Scientist: The target is the YfcL protein from Alteromonadaceae: MMMNFEQYCAAIEAAFDATVEQGSDDELFMAGYLHGHFSLVVARCELDASLTITALQSAMQESLQQAFEKGELDGDDQQQVQRFWLGLQPA

The starting antibody Fv, with its heavy (H:) and light (L:) chains each numbered sequentially, is: VH: QVQLQESGPGLVKPSETLSLTCTVSGGSIRGFSWSWVRQPPGKGLEWIGYISFGGTTDYNPSLKSRLTISVDMSKSQFSLTLSSATAADTAVYYCARGLVPFIPHGLAYWGQGTLVTVSS VL: DIVMTQSPLSLPVTPGEPASISCRSSQSLLVSFGLNLLAWYLQKPGQSPQLLIYLGFKRASGVPDRFSGSGSGTDFTLKISRVEAEDVGVYYCMQSLQAPFTFGQGTRLEIK

Folding the sequences together gives this model.
């Protein structure tokens, strides 16, 4: 069952919305942090006309790694954010 | 749909405290940043400040010494107080929500605005 | 503070014709991925502002595709390909790179 880029982005947005309504305070922080990065990555994919799930996922990892290298989050928070992102992915 | 509604006194005496509340309905107050913006009659828009989830605030420096923004999760409300009001504080006050929680790309949802007049 | 300067401040247009509004910032609004923290709002008469464009180019939900944003760094443009009567109002650009977030002075678009 293959999703297109638009369907994938909608599923990720729905997962962010669910976290806002149902998540713990820690999950809200992780979702908010990820949502910010996701919004920039989606916009970049749109500018580049690189509208594939693979391009988005690669850019997302690059975005997170650059932020981690700047020291925005400690090591535990980095791991939690990464796990949370993987958990948001559609099946 | 998330809806925002400003409320509070329309008339404030000089030197008194201007107090406004924004009530959020049709969506969660959690997980977003919430802004106040004002517009003096016939003039442009001025950003006042915001409060994020977790209570972090950022204020326009021109108002910071007089300004408090706070959130009440149980009432789905956030509030503005501006002490020592002067005629220069006369404006339509808007509350607004950002598009995403931590990056302020733009203010996607706005209340209808409430006029506050500071006058004797 | 980042100063936002709009031009023109008054823009009379004939319905069906294009319109263009300029916004300049006193410093670069560029962030990661070549994106800019620059938004455009329309305030129709008697209404609250509404978000039109964010990240310098991206249309907000429900905004017609006759609206487009362009530019990068310090120079930005909002274009309306064919002005309609419902487009009248005051247009504001806003930077959200750093607090205090600041608006341009506004551009009043009117039907002549």
């Amino acid at each position: 069952m293959m999703m297109n880029f638009e369907q994938y982005c909608a599923a990720i947005e729905a997962a962010f919305d669910a976290t806002v309504e149902q998540g713990s305070d820690d999950e809200l922080f992780m979702a908010g942090y990820l949502h910010g990065h996701f919004s920039l990555v989606v916009a970049r994919c749109e500018l580049d006309a690189s509208l594939t799930i693979t391009a988005l996922q690669s850019a997302m990892q690059e975005s997170l790694q650059q932020a981690f290298e700047k020291g925005e989050l400690d090591g535990d928070d980095q791991q939690q954010v990464q796990r949370f992102w993987l958990g948001l992915q559609p099946a | 749909q998330v809806q925002l509604q400003e409320s509070g006194p329309g008339l404030v005496k000089p030197s008194e405290t201007l107090s406004l509340t924004c009530t959020v309905s049709g969506g969660s107050i959690r997980g977003f940043s919430w802004s106040w913006v004002r517009q003096p009659p016939g003039k442009g828009l001025e950003w006042i400040g915001y409060i994020s989830f977790g209570g972090t605030t950022d204020y326009n420096p021109s108002l910071k010494s007089r300004l408090t923004i706070s959130v009440d999760m149980s009432k789905s409300q956030f509030s503005l107080t501006l002490s020592s009001a002067t005629a220069a504080d006369t404006a339509v006050y808007y509350c607004a929500r950002g598009l995403v929680p931590f990056i302020p790309h733009g203010l996607a949802y706005w209340g209808q605005g409430t006029l506050v007049t500071v006058s004797s | 503070d980042i100063v936002m300067t709009q031009s023109p401040l008054s823009l009379p247009v004939t319905p069906g014709e294009p319109a263009s509004i300029s916004c300049r910032s006193s410093q670069s609004l560029l962030v990661s991925f070549g994106l800019n923290l620059l938004a455009w709002y329309l305030q129709k008469p008697g209404q609250s502002p509404q978000l039109l464009i964010y990240l310098g180019f991206k249309r907000a939900s429900g905004v017609p595709d006759r609206f487009s944003g362009s530019g990068s760094g310090t120079d930005f443009t909002l274009k309306i390909s064919r002005v309609e009567a419902e487009d009248v109002g005051v247009y504001y650009c806003m930077q959200s790179l750093q607090a205090p977030f600041t608006f341009g002075q506004g551009t009043r678009l009117e039907i002549k």

Every structure and outcome here is a computed prediction, with nothing measured in a lab.

What does the first step, H:I103V + L:G34F, do?

Colleague: It is predicted to diminish binding sharply. In the starting design, H:Ile103 rests against target Gly36 and Leu40, while L:Gly34 grazes target Arg44. The variant cannot be placed reliably, so lost packing and crowding by the new ring are only guesses. The starting design remains the parent.

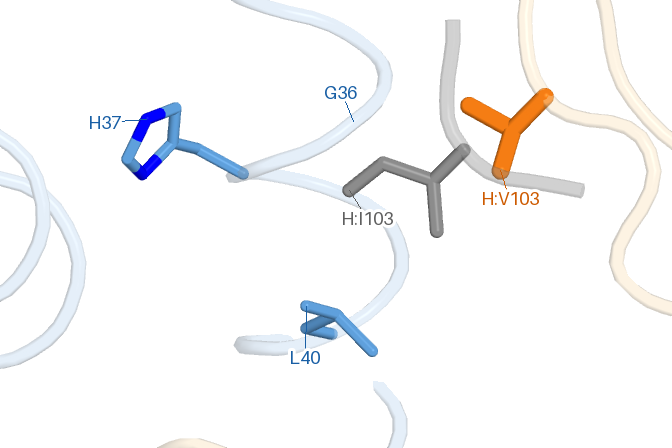
H:I103V beside target Gly36, His37 and Leu40, with the old side chain gray, the new one orange and target residues blue. Dashes in these pictures mark polar contacts in a single prediction; the description keeps to bonds found in a majority of the models.

Scientist: How about H:S28D + H:V100A + L:F33V?

Colleague: That variant is far less likely to bind, by the model, and is dropped. In the parent, H:Ser28 just reaches target Val20, H:Val100 lies against target His35, and L:Phe33 covers target Val41, Arg44 and Ser63. Shrinking hydrophobic side chains may cost packing, but there is no dependable structure to check.

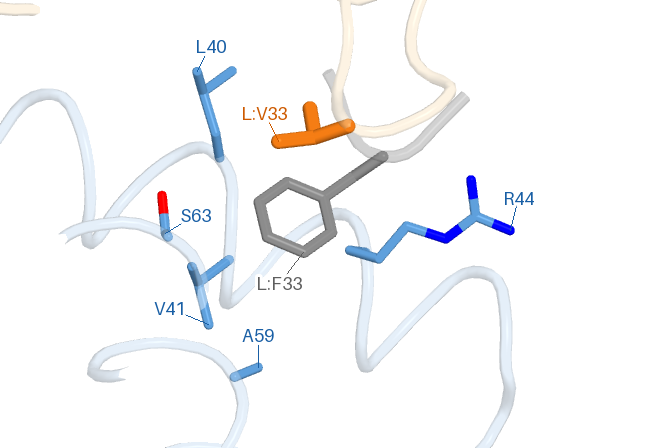
L:F33V near target Val41, Arg44 and Ser63.

Scientist: And L:F33E alone?

Colleague: It is predicted to be tolerated, with no real change, so the parent stays. The ring's packing disappears, but L:Glu33 keeps the backbone hydrogen bond to target Arg44. New packing of L:Leu35 against target Leu47 and L:Lys58 against target Glu46 may compensate.

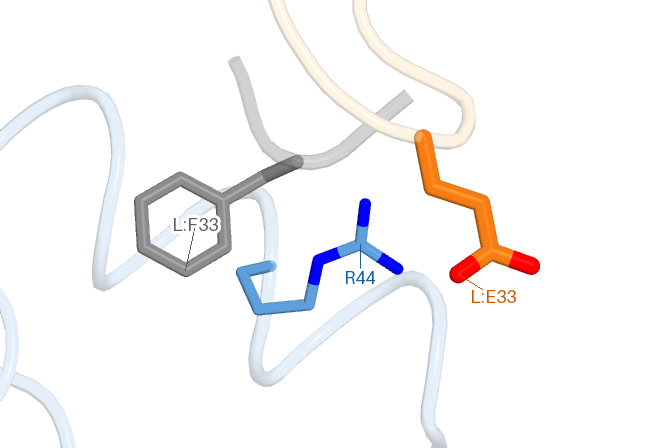
L:F33E by target Arg44, with the old binder laid onto the new pose.

Scientist: What comes of H:F102L + L:L35K + L:L55Q?

Colleague: The modelled interaction gets weaker, and the edits are discarded. The antibody sits differently. H:Leu102 retains target Gly32 and Tyr33 but loses Phe29. Both replaced light-chain leucines contact target Leu40 in the parent; now L:Gln55 has no steady partner, and L:Lys35 forms salt bridges with target Glu13 and Asp17. Polar side chains probably suit that hydrophobic leucine poorly.

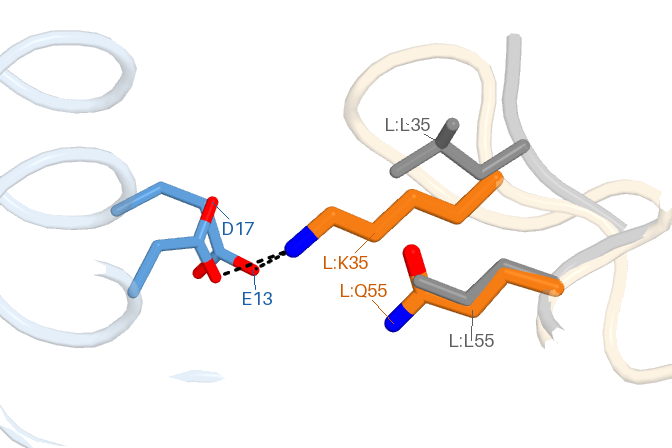
L:L35K + L:L55Q with target Glu13 and Asp17, the old binder overlaid on the new pose.

Scientist: What about L:S32D?

Colleague: It is predicted to boost binding, and becomes part of the parent. In CDR-L1, L:Ser32 has no lasting contact, whereas L:Asp32 just reaches target Lys70, suggesting charge attraction. Elsewhere the picture is mixed: L:Phe33 gains target Leu40, while CDR-H3 gives up some packing against target Gly32, Tyr33 and Leu40.

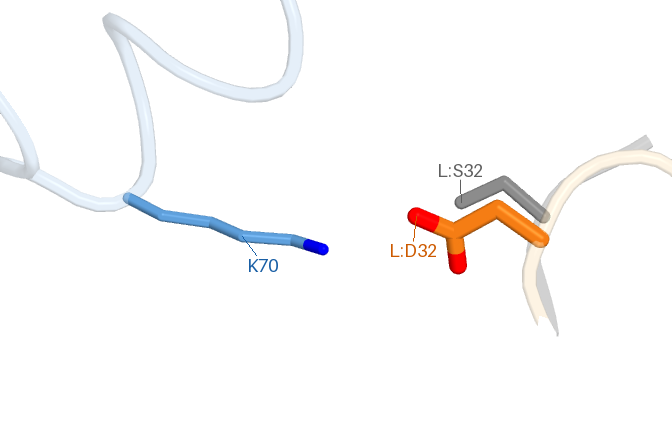
L:S32D next to target Lys70.

Scientist: How does H:F53L + L:F33W fare?

Colleague: The modelled interaction gets stronger, and both edits carry forward. H:Leu53, in CDR-H2, keeps target Leu28 but lets go of Phe29. L:Trp33 retains target Val41, Arg44 and Ser63, extends to Ala59 and Glu62, and hydrogen-bonds to Ser63, while losing Leu40 and the backbone bond to Arg44. Its larger ring plausibly spans these helical stretches better. L:Asp32 also forms a salt bridge with target Lys70. This step cannot divide the credit between the edits.

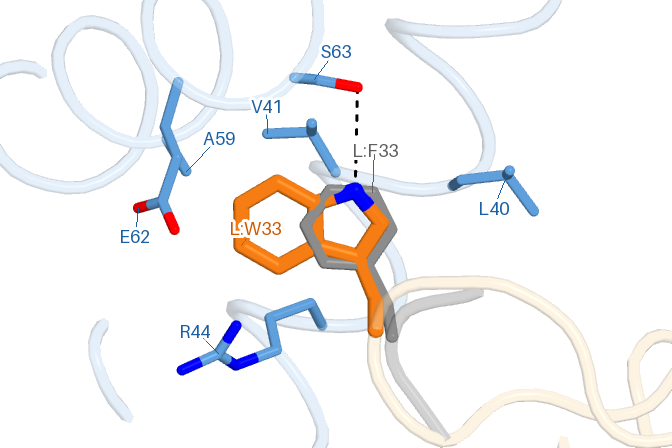
L:F33W among target Val41, Arg44, Ala59, Glu62 and Ser63.

Scientist: What happens with H:R30V + H:F32V + L:W33L?

Colleague: This is predicted to be severely damaging, so the parent stands. In CDR-H1, H:Arg30 forms a salt bridge with target Asp25 and hydrogen-bonds to the backbone of target Val20 and Gly23; a valine side chain can do neither. H:Val32 loses the phenylalanine's contact with target Val20, and L:Leu33 reaches only target Leu40 and Arg44. Any of these losses could contribute.

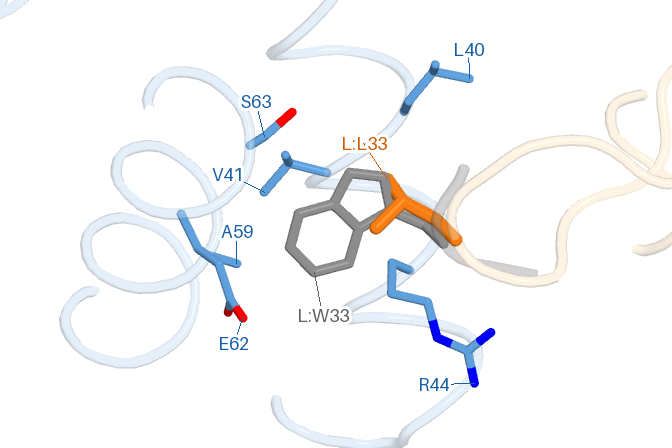
L:W33L with target Leu40, Val41, Arg44 and Ser63.

Scientist: And H:L99D + H:H105I + L:L35I?

Colleague: That design is more likely to bind, by the model, and is the new parent. H:Asp99 only brushes target His35, as the leucine does. H:Ile105 gives up the histidine's hydrogen bond to target Ser39 and its packing against Leu40. L:Ile35 keeps target Leu40 and Ala43 and adds Arg44. Meanwhile H:Ile103 and L:Val31 settle against target Leu40, and L:Leu55 leaves it. Repacking around this helix may explain the gain, though no edit is isolated.

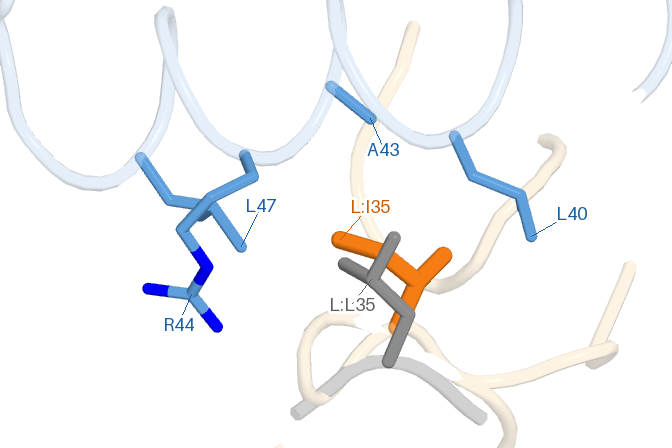
L:L35I beside target Leu40, Ala43 and Arg44.

Scientist: What does the reversal H:L53F do?

Colleague: It is predicted to diminish binding, so leucine stays. Either side chain contacts target Leu28, but with phenylalanine, H:Pro101 loses target Gly32, H:Phe102 loses target Phe29, and the salt bridge from L:Asp32 to target Lys70 breaks. The bulkier ring may shift how the antibody sits.

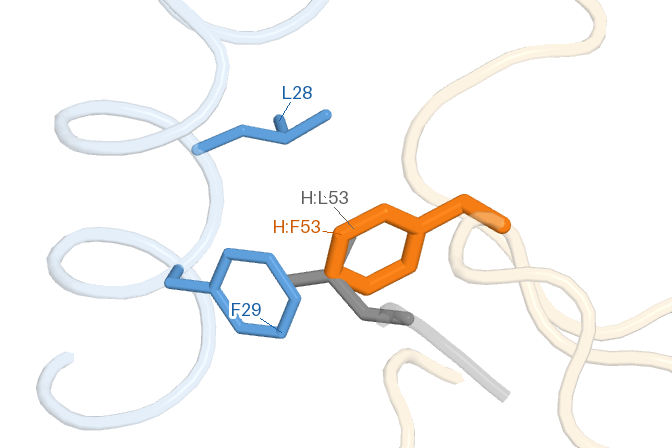
H:L53F near target Leu28 and Phe29.

Scientist: How about H:F102Y + L:W33L + L:I35L?

Colleague: The modelled interaction gets much weaker, and none of the edits is kept. H:Tyr102 preserves the contacts with target Phe29, Gly32 and Tyr33. However, L:Leu33 falls short of target Ala59, Glu62 and Ser63, while target Arg44 loses its packing with light-chain position 35 and its bond to the L:Gly34 backbone. That points toward the light-chain edits without clearing the tyrosine.

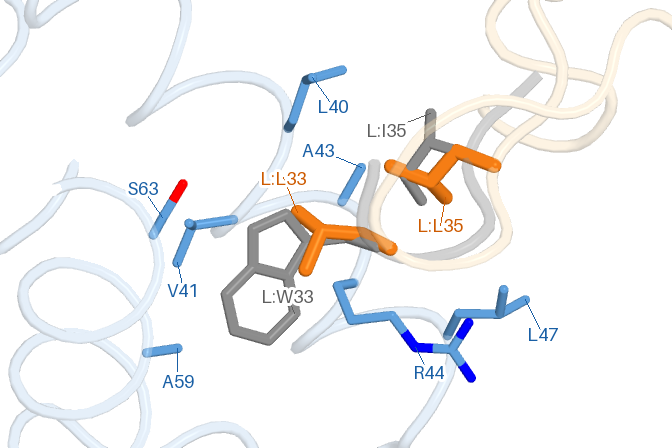
L:W33L + L:I35L with target Leu40, Arg44, Ala59 and Ser63.

Scientist: What follows from H:G31R + H:V100A + H:F102W?

Colleague: By the model, binding becomes far less likely, leaving the parent unchanged. There, H:Gly31 skims target Val20 and Leu28, H:Val100 meets target His35, and H:Phe102 lies over target Phe29, Gly32 and Tyr33. Arginine or tryptophan might not fit, and alanine might be too short, but no trustworthy arrangement emerges to tell us.

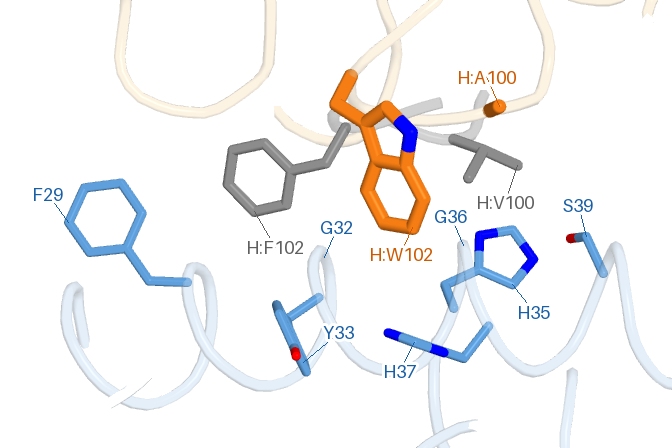
H:F102W + H:V100A near target Phe29, Gly32, Tyr33 and His35.

Scientist: And L:F57M?

Colleague: It is predicted to be highly damaging and is set aside. L:Phe57, in CDR-L2, covers target Ala43, Glu46 and Leu47, whereas methionine holds only Leu47. The L:Gly34 backbone bond to target Arg44 also goes. A flexible chain seems a poor substitute for a broad ring on this helix surface.

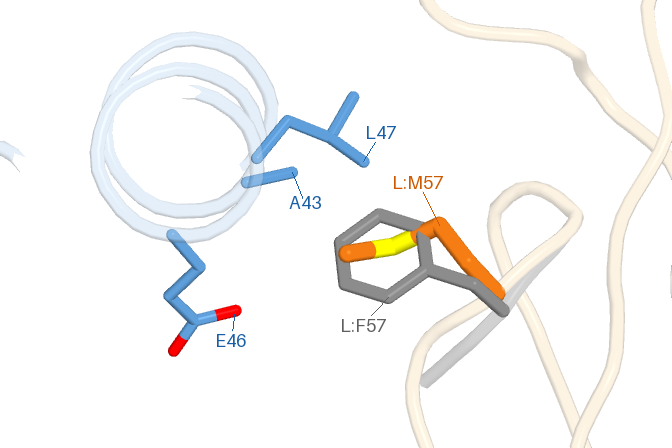
L:F57M against target Ala43, Glu46 and Leu47.

Scientist: What about H:I105Y + L:V31W + L:I35S?

Colleague: This step is predicted to diminish binding greatly, so the parent holds. H:Tyr105 gains a hydrogen bond to the backbone of target Gly36 and packing against Ser39 and Leu40. L:Trp31 contacts target Leu40, as the valine does. But L:Ser35 scarcely reaches target Leu40 and Ala43, H:Ile103 loses target Leu40, and L:Gly34 loses its bond to target Arg44. The tyrosine's added contacts apparently cannot offset the disturbed packing.

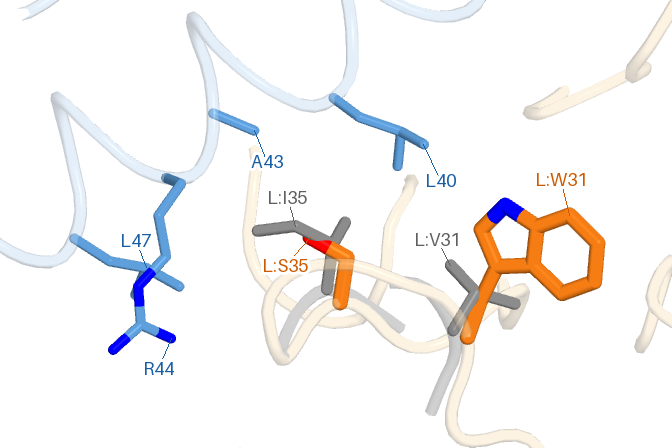
L:I35S + L:V31W around target Leu40, Ala43 and Arg44.

Scientist: How does L:F57L do?

Colleague: The modelled interaction gets far weaker, and phenylalanine is retained. The variant has no reliable placement, so its contacts are unknown. Together with the methionine result, this suggests that hydrophobicity alone is not enough to cover target Ala43, Glu46 and Leu47.

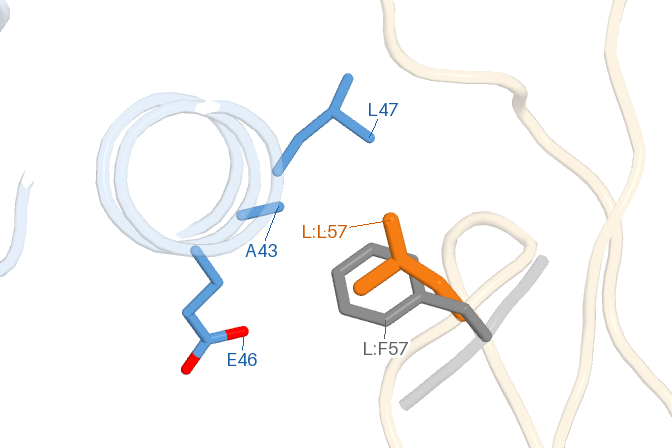
L:F57L with target Ala43, Glu46 and Leu47.

Scientist: And H:S28G + L:I35V?

Colleague: That pair is predicted to be very damaging and is not adopted. H:Ser28 only grazes target Val20 and Glu21, while L:Ile35 nestles against target Leu40, Ala43 and Arg44. Valine may leave a gap, or glycine may loosen CDR-H1; the predicted complex is too uncertain to say.

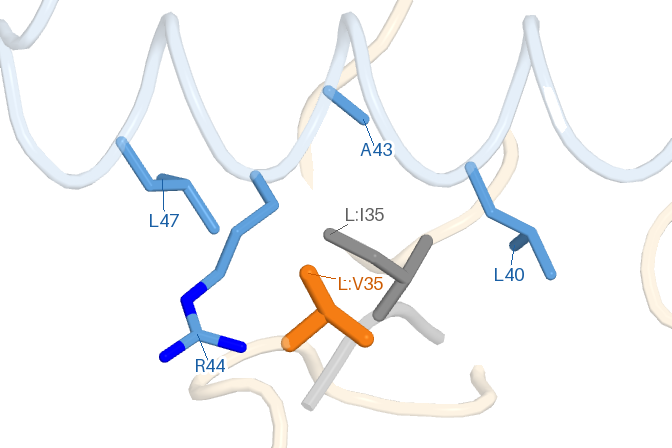
L:I35V near target Leu40, Ala43 and Arg44.

Scientist: Which design comes out best overall?

Colleague: The one carrying H:F53L + H:L99D + H:H105I + L:S32D + L:F33W + L:L35I. By the model, it is far more likely to bind than the start, and its interface is confidently predicted. Its sequence is: VH: QVQLQESGPGLVKPSETLSLTCTVSGGSIRGFSWSWVRQPPGKGLEWIGYISLGGTTDYNPSLKSRLTISVDMSKSQFSLTLSSATAADTAVYYCARGDVPFIPIGLAYWGQGTLVTVSS VL: DIVMTQSPLSLPVTPGEPASISCRSSQSLLVDWGINLLAWYLQKPGQSPQLLIYLGFKRASGVPDRFSGSGSGTDFTLKISRVEAEDVGVYYCMQSLQAPFTFGQGTRLEIK

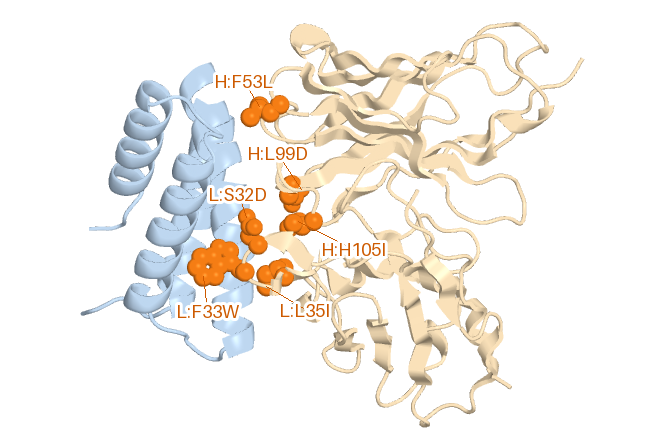
The whole final complex, with the target pale blue, the binder pale orange and side chains that differ from the start as orange spheres.

Scientist: So what does this target want from a binder?

Colleague: The predictions favor closely fitted hydrophobic side chains along its helices, flanked by complementary charges. Single edits give the clearest evidence: an aromatic ring at L:Phe57 over target Ala43, Glu46 and Leu47, H:Leu53 rather than phenylalanine against target Leu28, and acidic L:Asp32 near target Lys70.

Combined edits and contacts suggest the rest. Large L:Trp33 spans target Val41 and Ser63, and branched L:Ile35 and H:Ile103 surround target Leu40. H:Val100 meets target His35, H:Phe102 covers target Gly32, and basic H:Arg30 and L:Lys58 pair with target Asp25 and Glu46, respectively.

The predictions argue against replacing L:Phe57 with methionine or leucine and, less directly, against leucine at L:Trp33, shorter or polar residues at L:Ile35, and trimming the CDR-H3 side chains from H:Val100 to H:Ile103.